Editing a minibinder against a BrnT family toxin

The target is a BrnT family toxin from Pseudomonadota.

Target sequence: MKIEYNQAKNQANIEERGLSFDDVVLLDWDTALIAQDMRSHDEQRFIALASLGGRLHVACYTWRGEVRRVISFRKANKREVAIYEKAINE

Starting minibinder: MKEKVEKILDKIFDKVKEFDKKTGGKIKSIDLDKFRELIRKYFLDGEEDIDSVLDYPMQRADDENLKEMFELMKIIKKGIEEGEKELKK

Here is the predicted structure of the unmutated complex.
Amino acid sequence: MKIEYNQAKNQANIEERGLSFDDVVLLDWDTALIAQDMRSHDEQRFIALASLGGRLHVACYTWRGEVRRVISFRKANKREVAIYEKAINE
Amino acid sequence: MKEKVEKILDKIFDKVKEFDKKTGGKIKSIDLDKFRELIRKYFLDGEEDIDSVLDYPMQRADDENLKEMFELMKIIKKGIEEGEKELKK
Repeated sequence: MKIEYNQAKNQANIEERGLSFDDVVLLDWDTALIAQDMRSHDEQRFIALASLGGRLHVACYTWRGEVRRVISFRKANKREVAIYEKAINE
Repeated sequence: MKEKVEKILDKIFDKVKEFDKKTGGKIKSIDLDKFRELIRKYFLDGEEDIDSVLDYPMQRADDENLKEMFELMKIIKKGIEEGEKELKK
């Protein structure tokens, strides 16, 4: 899996959240729930709900060719966990 | 509780609007009414957290407005922390 990102955004994410965008490659993509953000901007965005180390996370990304450009990365909140759990039990 | 939250939001968004003027349009991708509603949900609902609130400006940060968006994120984070202290009195 190839990723890219803005270095200053990643540094801020490490400082504020303790999470590096580099860890997006370690997500469990096999069980991820991925939704396309259909709102209009210059490019289409995708939101993935996926586990890392037993904890659900949220990655927002777009495609730059075959490379995922990571826009944001954080732990999932309670609402997102509930959405994920409902989906995997159906 | 809702009245106190609205006063906290007023204080935060007075600062945000003042900052917006200084940026010359660099944070125009931020819908202020939508952002205020997101922060209201943070205070009133237990299902939103600070990281999800700050993701709104993070997702709209790019090379052309990165400094302004990070400063906006600092303003919001500090305002929320101050508001939380007010609610615990």

Every structure and outcome here is a computed prediction, and none rests on a binding measurement.

The first mutant is p.Ser52Val/p.Phe70Lys. Binder Ser52, in helix 3, grazes target Arg74 and Asn77, while Phe70, in helix 4, rests on target Ala8, Lys9 and Ala12. The mutant underperforms the starting design in silico, so that design remains the incumbent. No reliable binding mode emerges. A charged lysine probably suits the alanine patch poorly, especially beside target Lys9, but the edits cannot be judged separately.

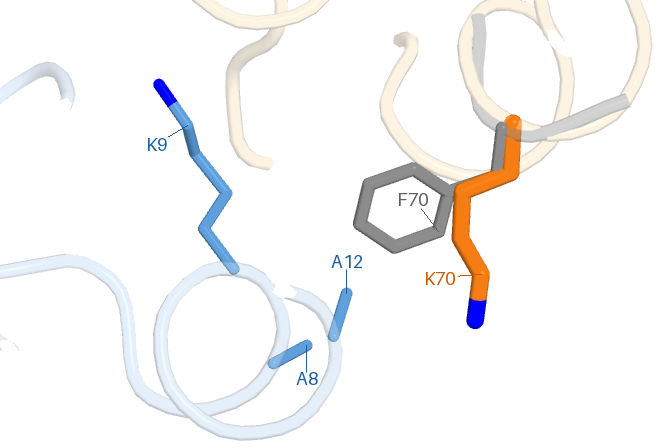
The p.Phe70Lys edit near target Ala8, Lys9 and Ala12, with the old side chain gray, the new one orange and target residues blue. Here and below, any dashes link polar atoms that lie close in one sampled model; the text goes by what most predictions agree on, which may be fewer bonds.

Next is p.Glu48Leu. This binder loop glutamate hydrogen-bonds to target Asn77 and forms a salt bridge with Arg79. The mutant is predicted to bind better and becomes the incumbent. Leu48 only brushes Asn77, while binder Gln59 gains a hydrogen bond to target Ser72. An exposed salt bridge can be worth little in water, and releasing this one may let helix 3 settle more favorably.

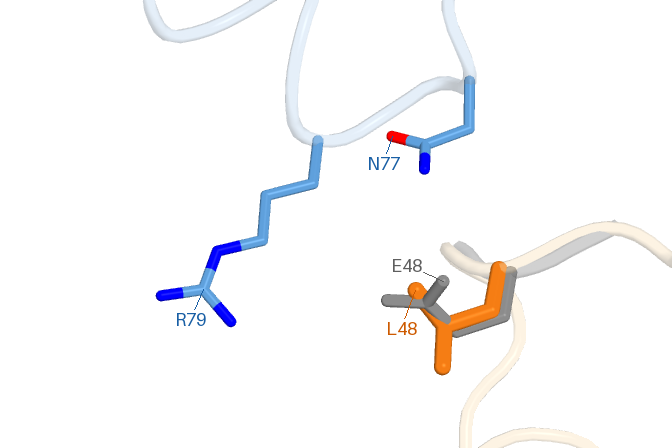
The p.Glu48Leu edit beside target Asn77 and Arg79.

In p.Asp55Met/p.Asp63Glu, two binder aspartates change. Asp55, in helix 3, pairs with target Arg17 and Arg74 and hydrogen-bonds to Ser72; Asp63, in a loop, hydrogen-bonds to target Asn6. The mutant underperforms the incumbent by a wide margin in silico, and its placement on the target is uncertain. Removing a negative charge from between arginines is the likelier cause, although the longer side chain at 63 may contribute.

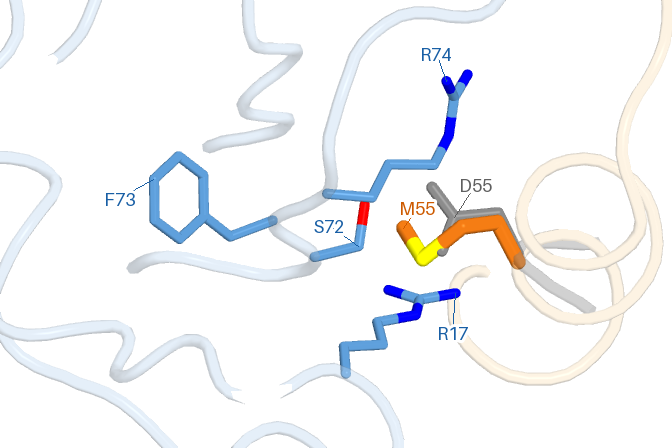
The p.Asp55Met edit, superimposed on the earlier design's pose, with target Arg17, Ser72, Phe73 and Arg74.

Mutant p.Leu54Met/p.Phe70Leu alters binder Leu54, a helix 3 residue just within reach of target Arg17, and Phe70, which covers target Ala8, Lys9 and Ala12. Predicted binding is much better, and both edits are kept. Met54 stays marginal, and Leu70 packs against Ala12. Elsewhere, binder Ser52 gains a hydrogen bond to target Arg74 and Leu66 lies against Ala8. A smaller hydrophobe at 70 may seat helix 4 more comfortably, or Met54 may adjust the binder's own packing; neither is tested alone.

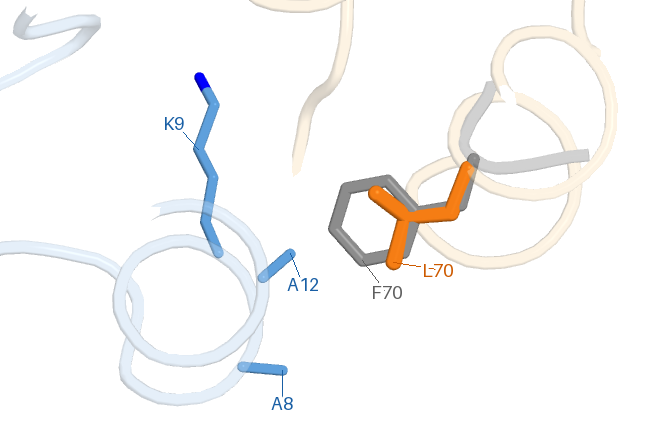
The p.Phe70Leu edit facing target Ala8, Lys9 and Ala12.

With p.Leu48Glu, the loop leucine that skims target Asn77 returns to glutamate. The mutant is predicted to bind worse, so leucine stays. Glu48 recovers its bonds to Asn77 and Arg79, but binder Ser52 loses its hydrogen bond to target Arg74, and binder Lys34 sits near the similarly charged target Arg39. Both comparisons at 48 suggest that the glutamate's contacts come at the expense of the fit elsewhere.

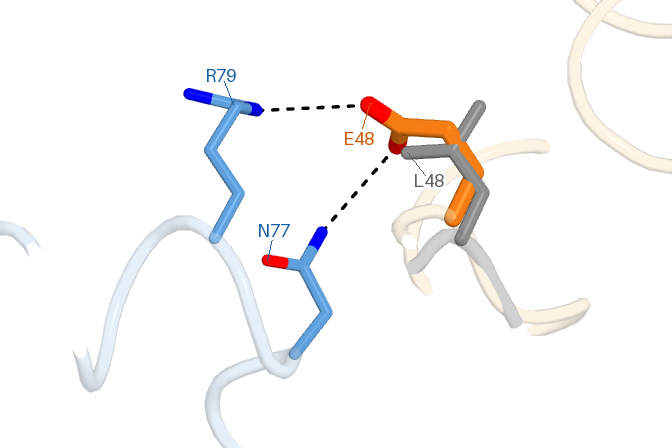
The p.Leu48Glu edit beside target Asn77 and Arg79.

Both edits in p.Ser52Asn/p.Gln59Trp fall in helix 3. Binder Ser52 hydrogen-bonds to target Arg74 and Asn77. Gln59 lies against target strand residues Cys60 and Ile71, hydrogen-bonds to Ser72 and makes a backbone hydrogen bond with Arg45. Against the incumbent, the mutant underperforms heavily in silico, yielding no dependable pose. Tryptophan may be too bulky for the glutamine's site, though Asn52 could share the responsibility.

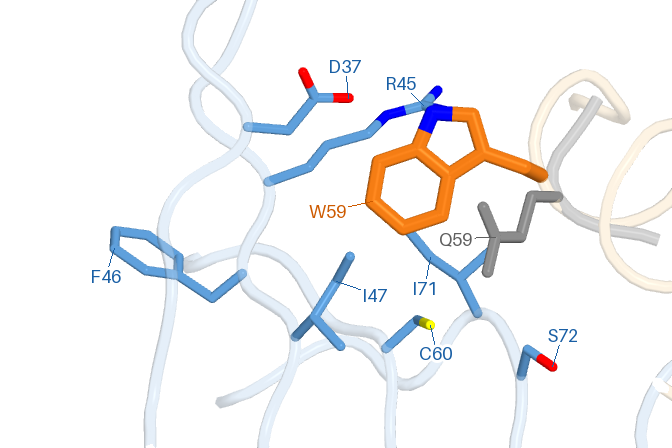
The p.Gln59Trp edit among target Asp37, Arg45, Cys60, Ile71 and Ser72.

The single edit p.Ser52Thr adds a methyl group to the binder serine that bonds with target Arg74 and Asn77. Predicted binding is about the same, and the incumbent keeps serine. Thr52 retains the hydrogen bond to Asn77 and packs against Arg74 instead of bonding to it. The exchange appears even, suggesting that either small hydroxyl side chain serves here.

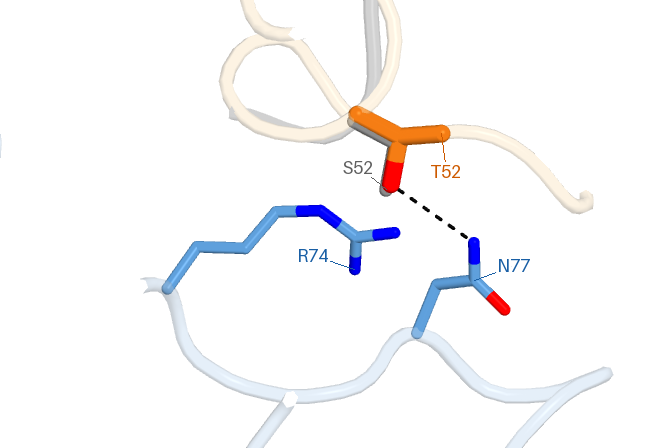
The p.Ser52Thr edit next to target Arg74 and Asn77.

Mutant p.Gln59Glu swaps amide for carboxylate where the binder meets target Arg45, Cys60, Ile71 and Ser72. It is predicted to bind far worse and is discarded. The backbone hydrogen bond with Arg45 survives, but the other contacts go, and Glu59 lies near target Asp37. Since the side chains are nearly the same shape, charge repulsion and the cost of burying an acid are likely explanations. Even an arginine-rich surface can have sites that disfavor negative charge.

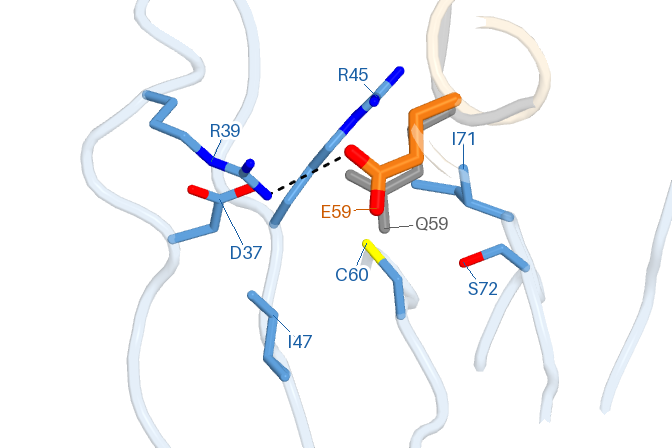
The p.Gln59Glu edit with target Asp37, Arg39, Arg45, Cys60, Ile71 and Ser72.

One residue earlier in helix 3, p.Met58Glu replaces a binder methionine that packs on target Lys9 and shares a backbone hydrogen bond with it. In silico, the mutant underperforms the incumbent severely. Glu58 keeps the backbone bond, touches Ser72 and forms a salt bridge with Arg17, but no longer packs on Lys9. Binder Gln59 also loses its bond to Ser72, and Leu66 and Leu70 come away from Ala8 and Ala12. The new ion pair apparently cannot repay the lost nonpolar packing.

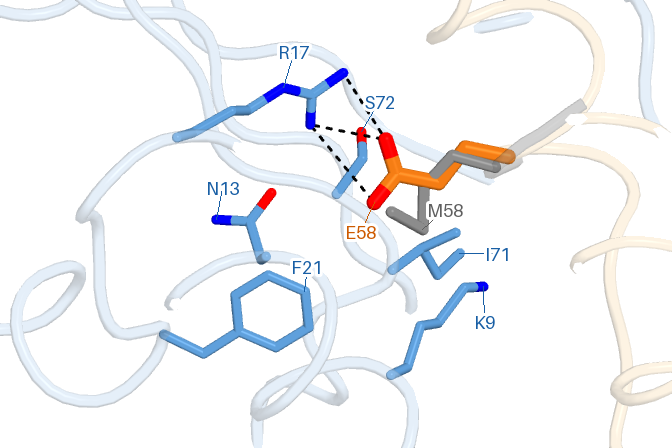
The p.Met58Glu edit amid target Lys9, Asn13, Arg17, Phe21, Ile71 and Ser72.

In helix 4, p.Leu66Val shortens a binder side chain lying on target Ala8 and Lys9. This mutant outperforms the incumbent in silico and replaces it. Val66 packs against Asn6 and Lys9. Binder Met58 now reaches target Ser72, Ala61 packs on Lys9, and Asp62 forms a salt bridge with Arg69. The smaller residue plausibly lets the neighboring binder loop draw closer to the target.

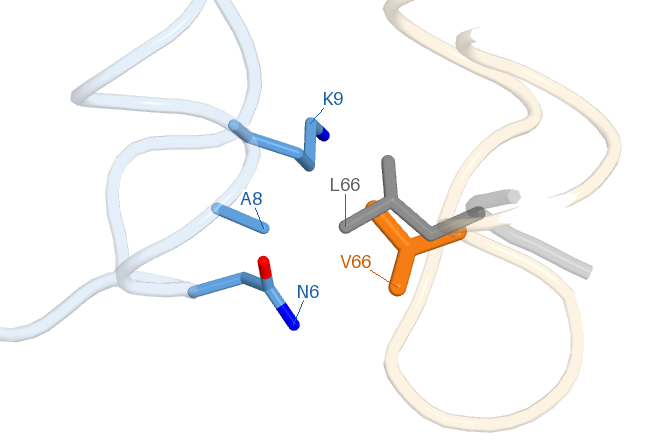
The p.Leu66Val edit against target Asn6, Ala8 and Lys9.

Within that loop, p.Ala61Val enlarges a binder alanine that touches target Lys9 through packing and a backbone hydrogen bond. The prediction is for worse binding, and alanine is retained. Val61 has no persistent target contact. Binder Met69 picks up Lys9, but Asp62 loses target Arg69, Asp63 loses Asn6, and Leu70 loses Ala8. The branched side chain probably keeps the loop from its close approach.

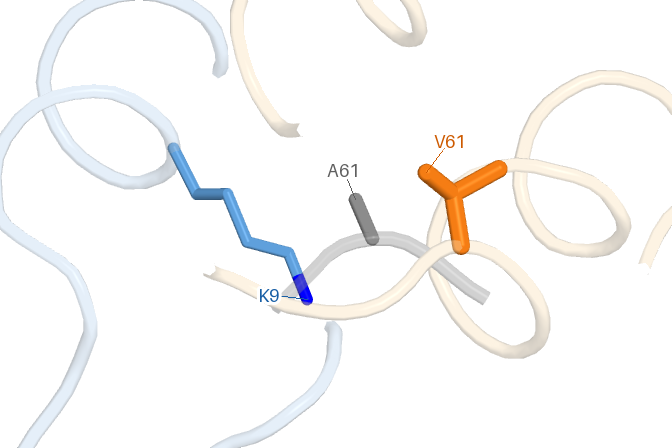
The p.Ala61Val edit near target Lys9.

Mutant p.Ser52Asn/p.Val66Leu changes the binder serine bonded to target Arg74 and Asn77, along with the valine resting on Asn6 and Lys9. It is predicted to bind much worse than the incumbent. Asn52 engages only Asn77, and Leu66 returns to Ala8 and Lys9. Packing is lost between binder Met58 and target Ser72, Gln59 and Cys60, and Ala61 and Lys9. Undoing the valine edit likely explains part of the decline, and its size hints that Asn52 adds a cost.

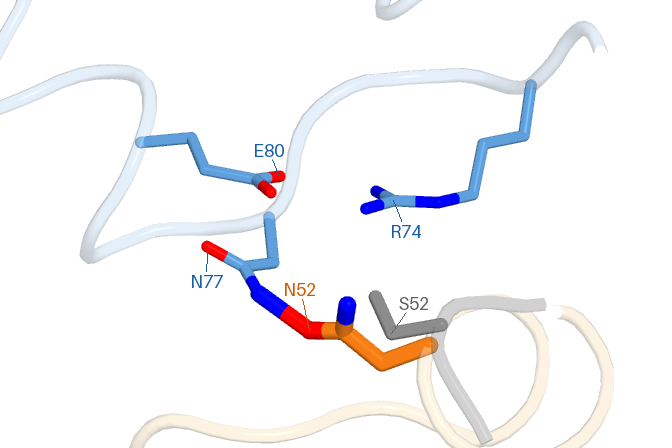
The p.Ser52Asn edit with target Arg74, Asn77 and Glu80.

The edit p.Glu47Asp shortens a binder loop residue in only glancing contact with target Asn77, Lys78 and Arg79. In silico the mutant is roughly level with the incumbent, which stands. Asp47 is equally peripheral, so the length of this acid seems to matter little.

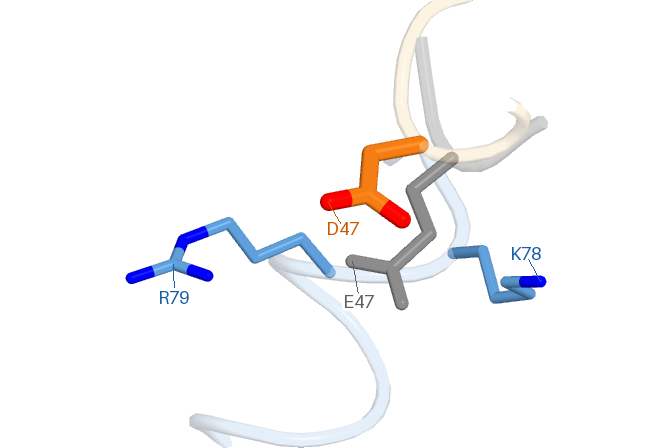
The p.Glu47Asp edit near target Lys78 and Arg79.

In p.Asp51Asn/p.Ala61Lys, the first edit neutralizes a helix 3 aspartate that packs on target Arg17 and Arg74 and holds Arg17 by a salt bridge and a backbone hydrogen bond. The second replaces the binder alanine against target Lys9. Predicted binding is far worse, and neither edit is kept. The complex is too uncertain to read contacts from. Either change could be responsible: one removes an arginine's charge partner, and the other puts a long, positive side chain beside a lysine.

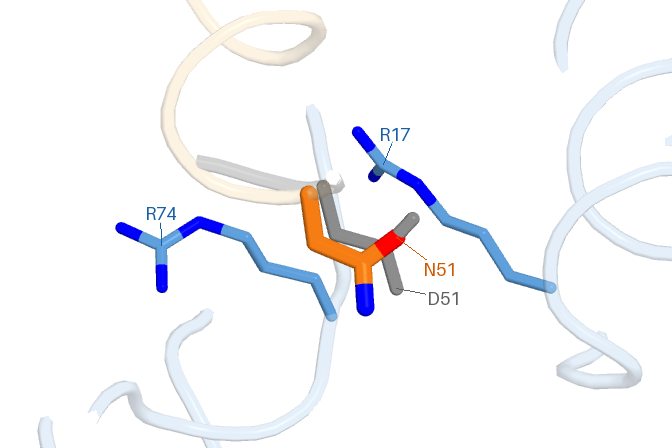
The p.Asp51Asn edit, superimposed on the earlier design's pose, with target Arg17 and Arg74.

Mutant p.Glu47Ile/p.Asp62Gln removes two acids from binder loops: Glu47, at the fringe of target Asn77, Lys78 and Arg79, and Asp62, paired with target Arg69. It underperforms the incumbent in silico. Ile47 packs on Arg79, but Gln62 finds no stable partner. Binder Ala61 loses its backbone bond with target Lys9, and binder Arg60 comes near the likewise positive target Arg45. Losing the Arg69 salt bridge may loosen the loop, although an effect of Ile47 cannot be excluded.

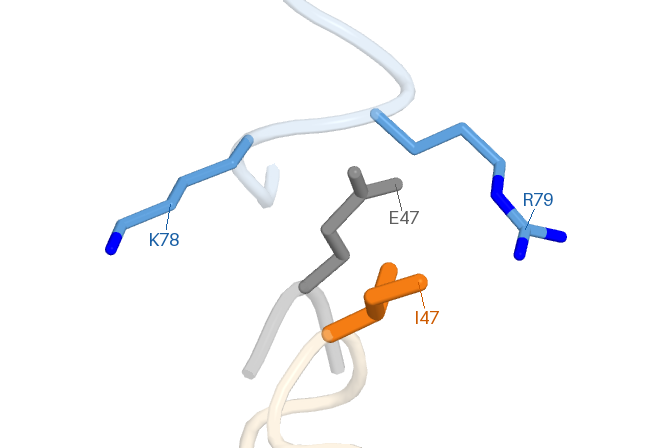
The p.Glu47Ile edit beside target Lys78 and Arg79.

The edit p.Met58Glu is now made in the Val66 background, where the binder methionine packs on target Ser72 as well as Lys9 and keeps its backbone bond to Lys9. The mutant is predicted to bind far worse, leaving the incumbent in place. This time no trustworthy pose is found. Agreement across both backgrounds suggests that this site prefers a nonpolar side chain to an acid.

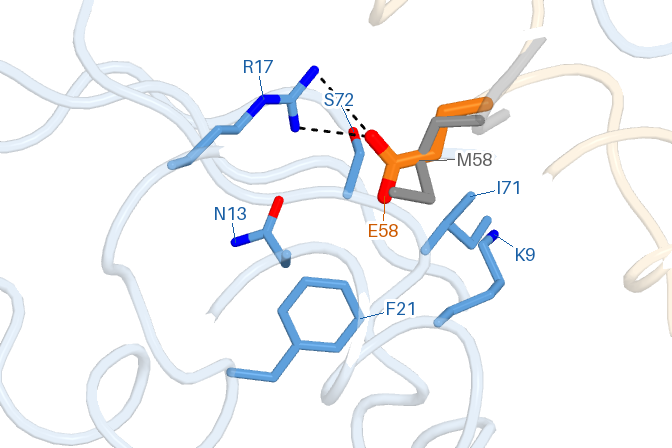
The p.Met58Glu edit with target Lys9, Asn13, Arg17, Phe21, Ile71 and Ser72.

The best design overall is p.Glu48Leu/p.Leu54Met/p.Leu66Val/p.Phe70Leu. It is predicted to bind far better than the starting design, and its interface is modelled with confidence.

Final minibinder: MKEKVEKILDKIFDKVKEFDKKTGGKIKSIDLDKFRELIRKYFLDGELDIDSVMDYPMQRADDENVKEMLELMKIIKKGIEEGEKELKK

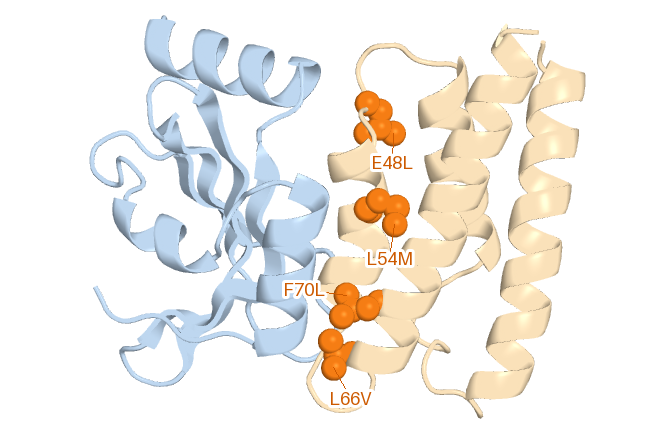
The whole final complex, with the target pale blue, the binder pale orange and side chains that differ from the start as orange spheres.

The predictions favor a binder whose helix 3 presents aspartates at 51 and 55 to target Arg17 and Arg74, with serine or threonine at 52 beside Arg74 and Asn77. The evidence for those aspartates comes from their contacts and from double mutants. Single edits support methionine at 58, against target Lys9 and Ser72, and neutral glutamine at 59, against Cys60, Ile71 and Ser72.

Beyond that helix, the models favor a small alanine at binder position 61 near target Lys9, followed by Asp62 and Asp63, both paired with target Arg69 and the latter also bonded to Asn6. Modest hydrophobes, Val66 and Leu70, cover target Asn6, Ala8, Lys9 and Ala12, while binder Lys77 makes an untested salt bridge with target Glu16. Leucine is preferred at binder position 48, Met54 accompanies Leu70 with no separate evidence, and either acid serves at 47.

The predictions disfavor glutamate at binder positions 48, 58 and 59, and extra bulk at 61 and 66. Asparagine at 52, tryptophan at 59 and lysine at 61 or 70 are suspect, though seen only alongside other edits. In these models, an added salt bridge is a poor trade when it disturbs the close fit around it.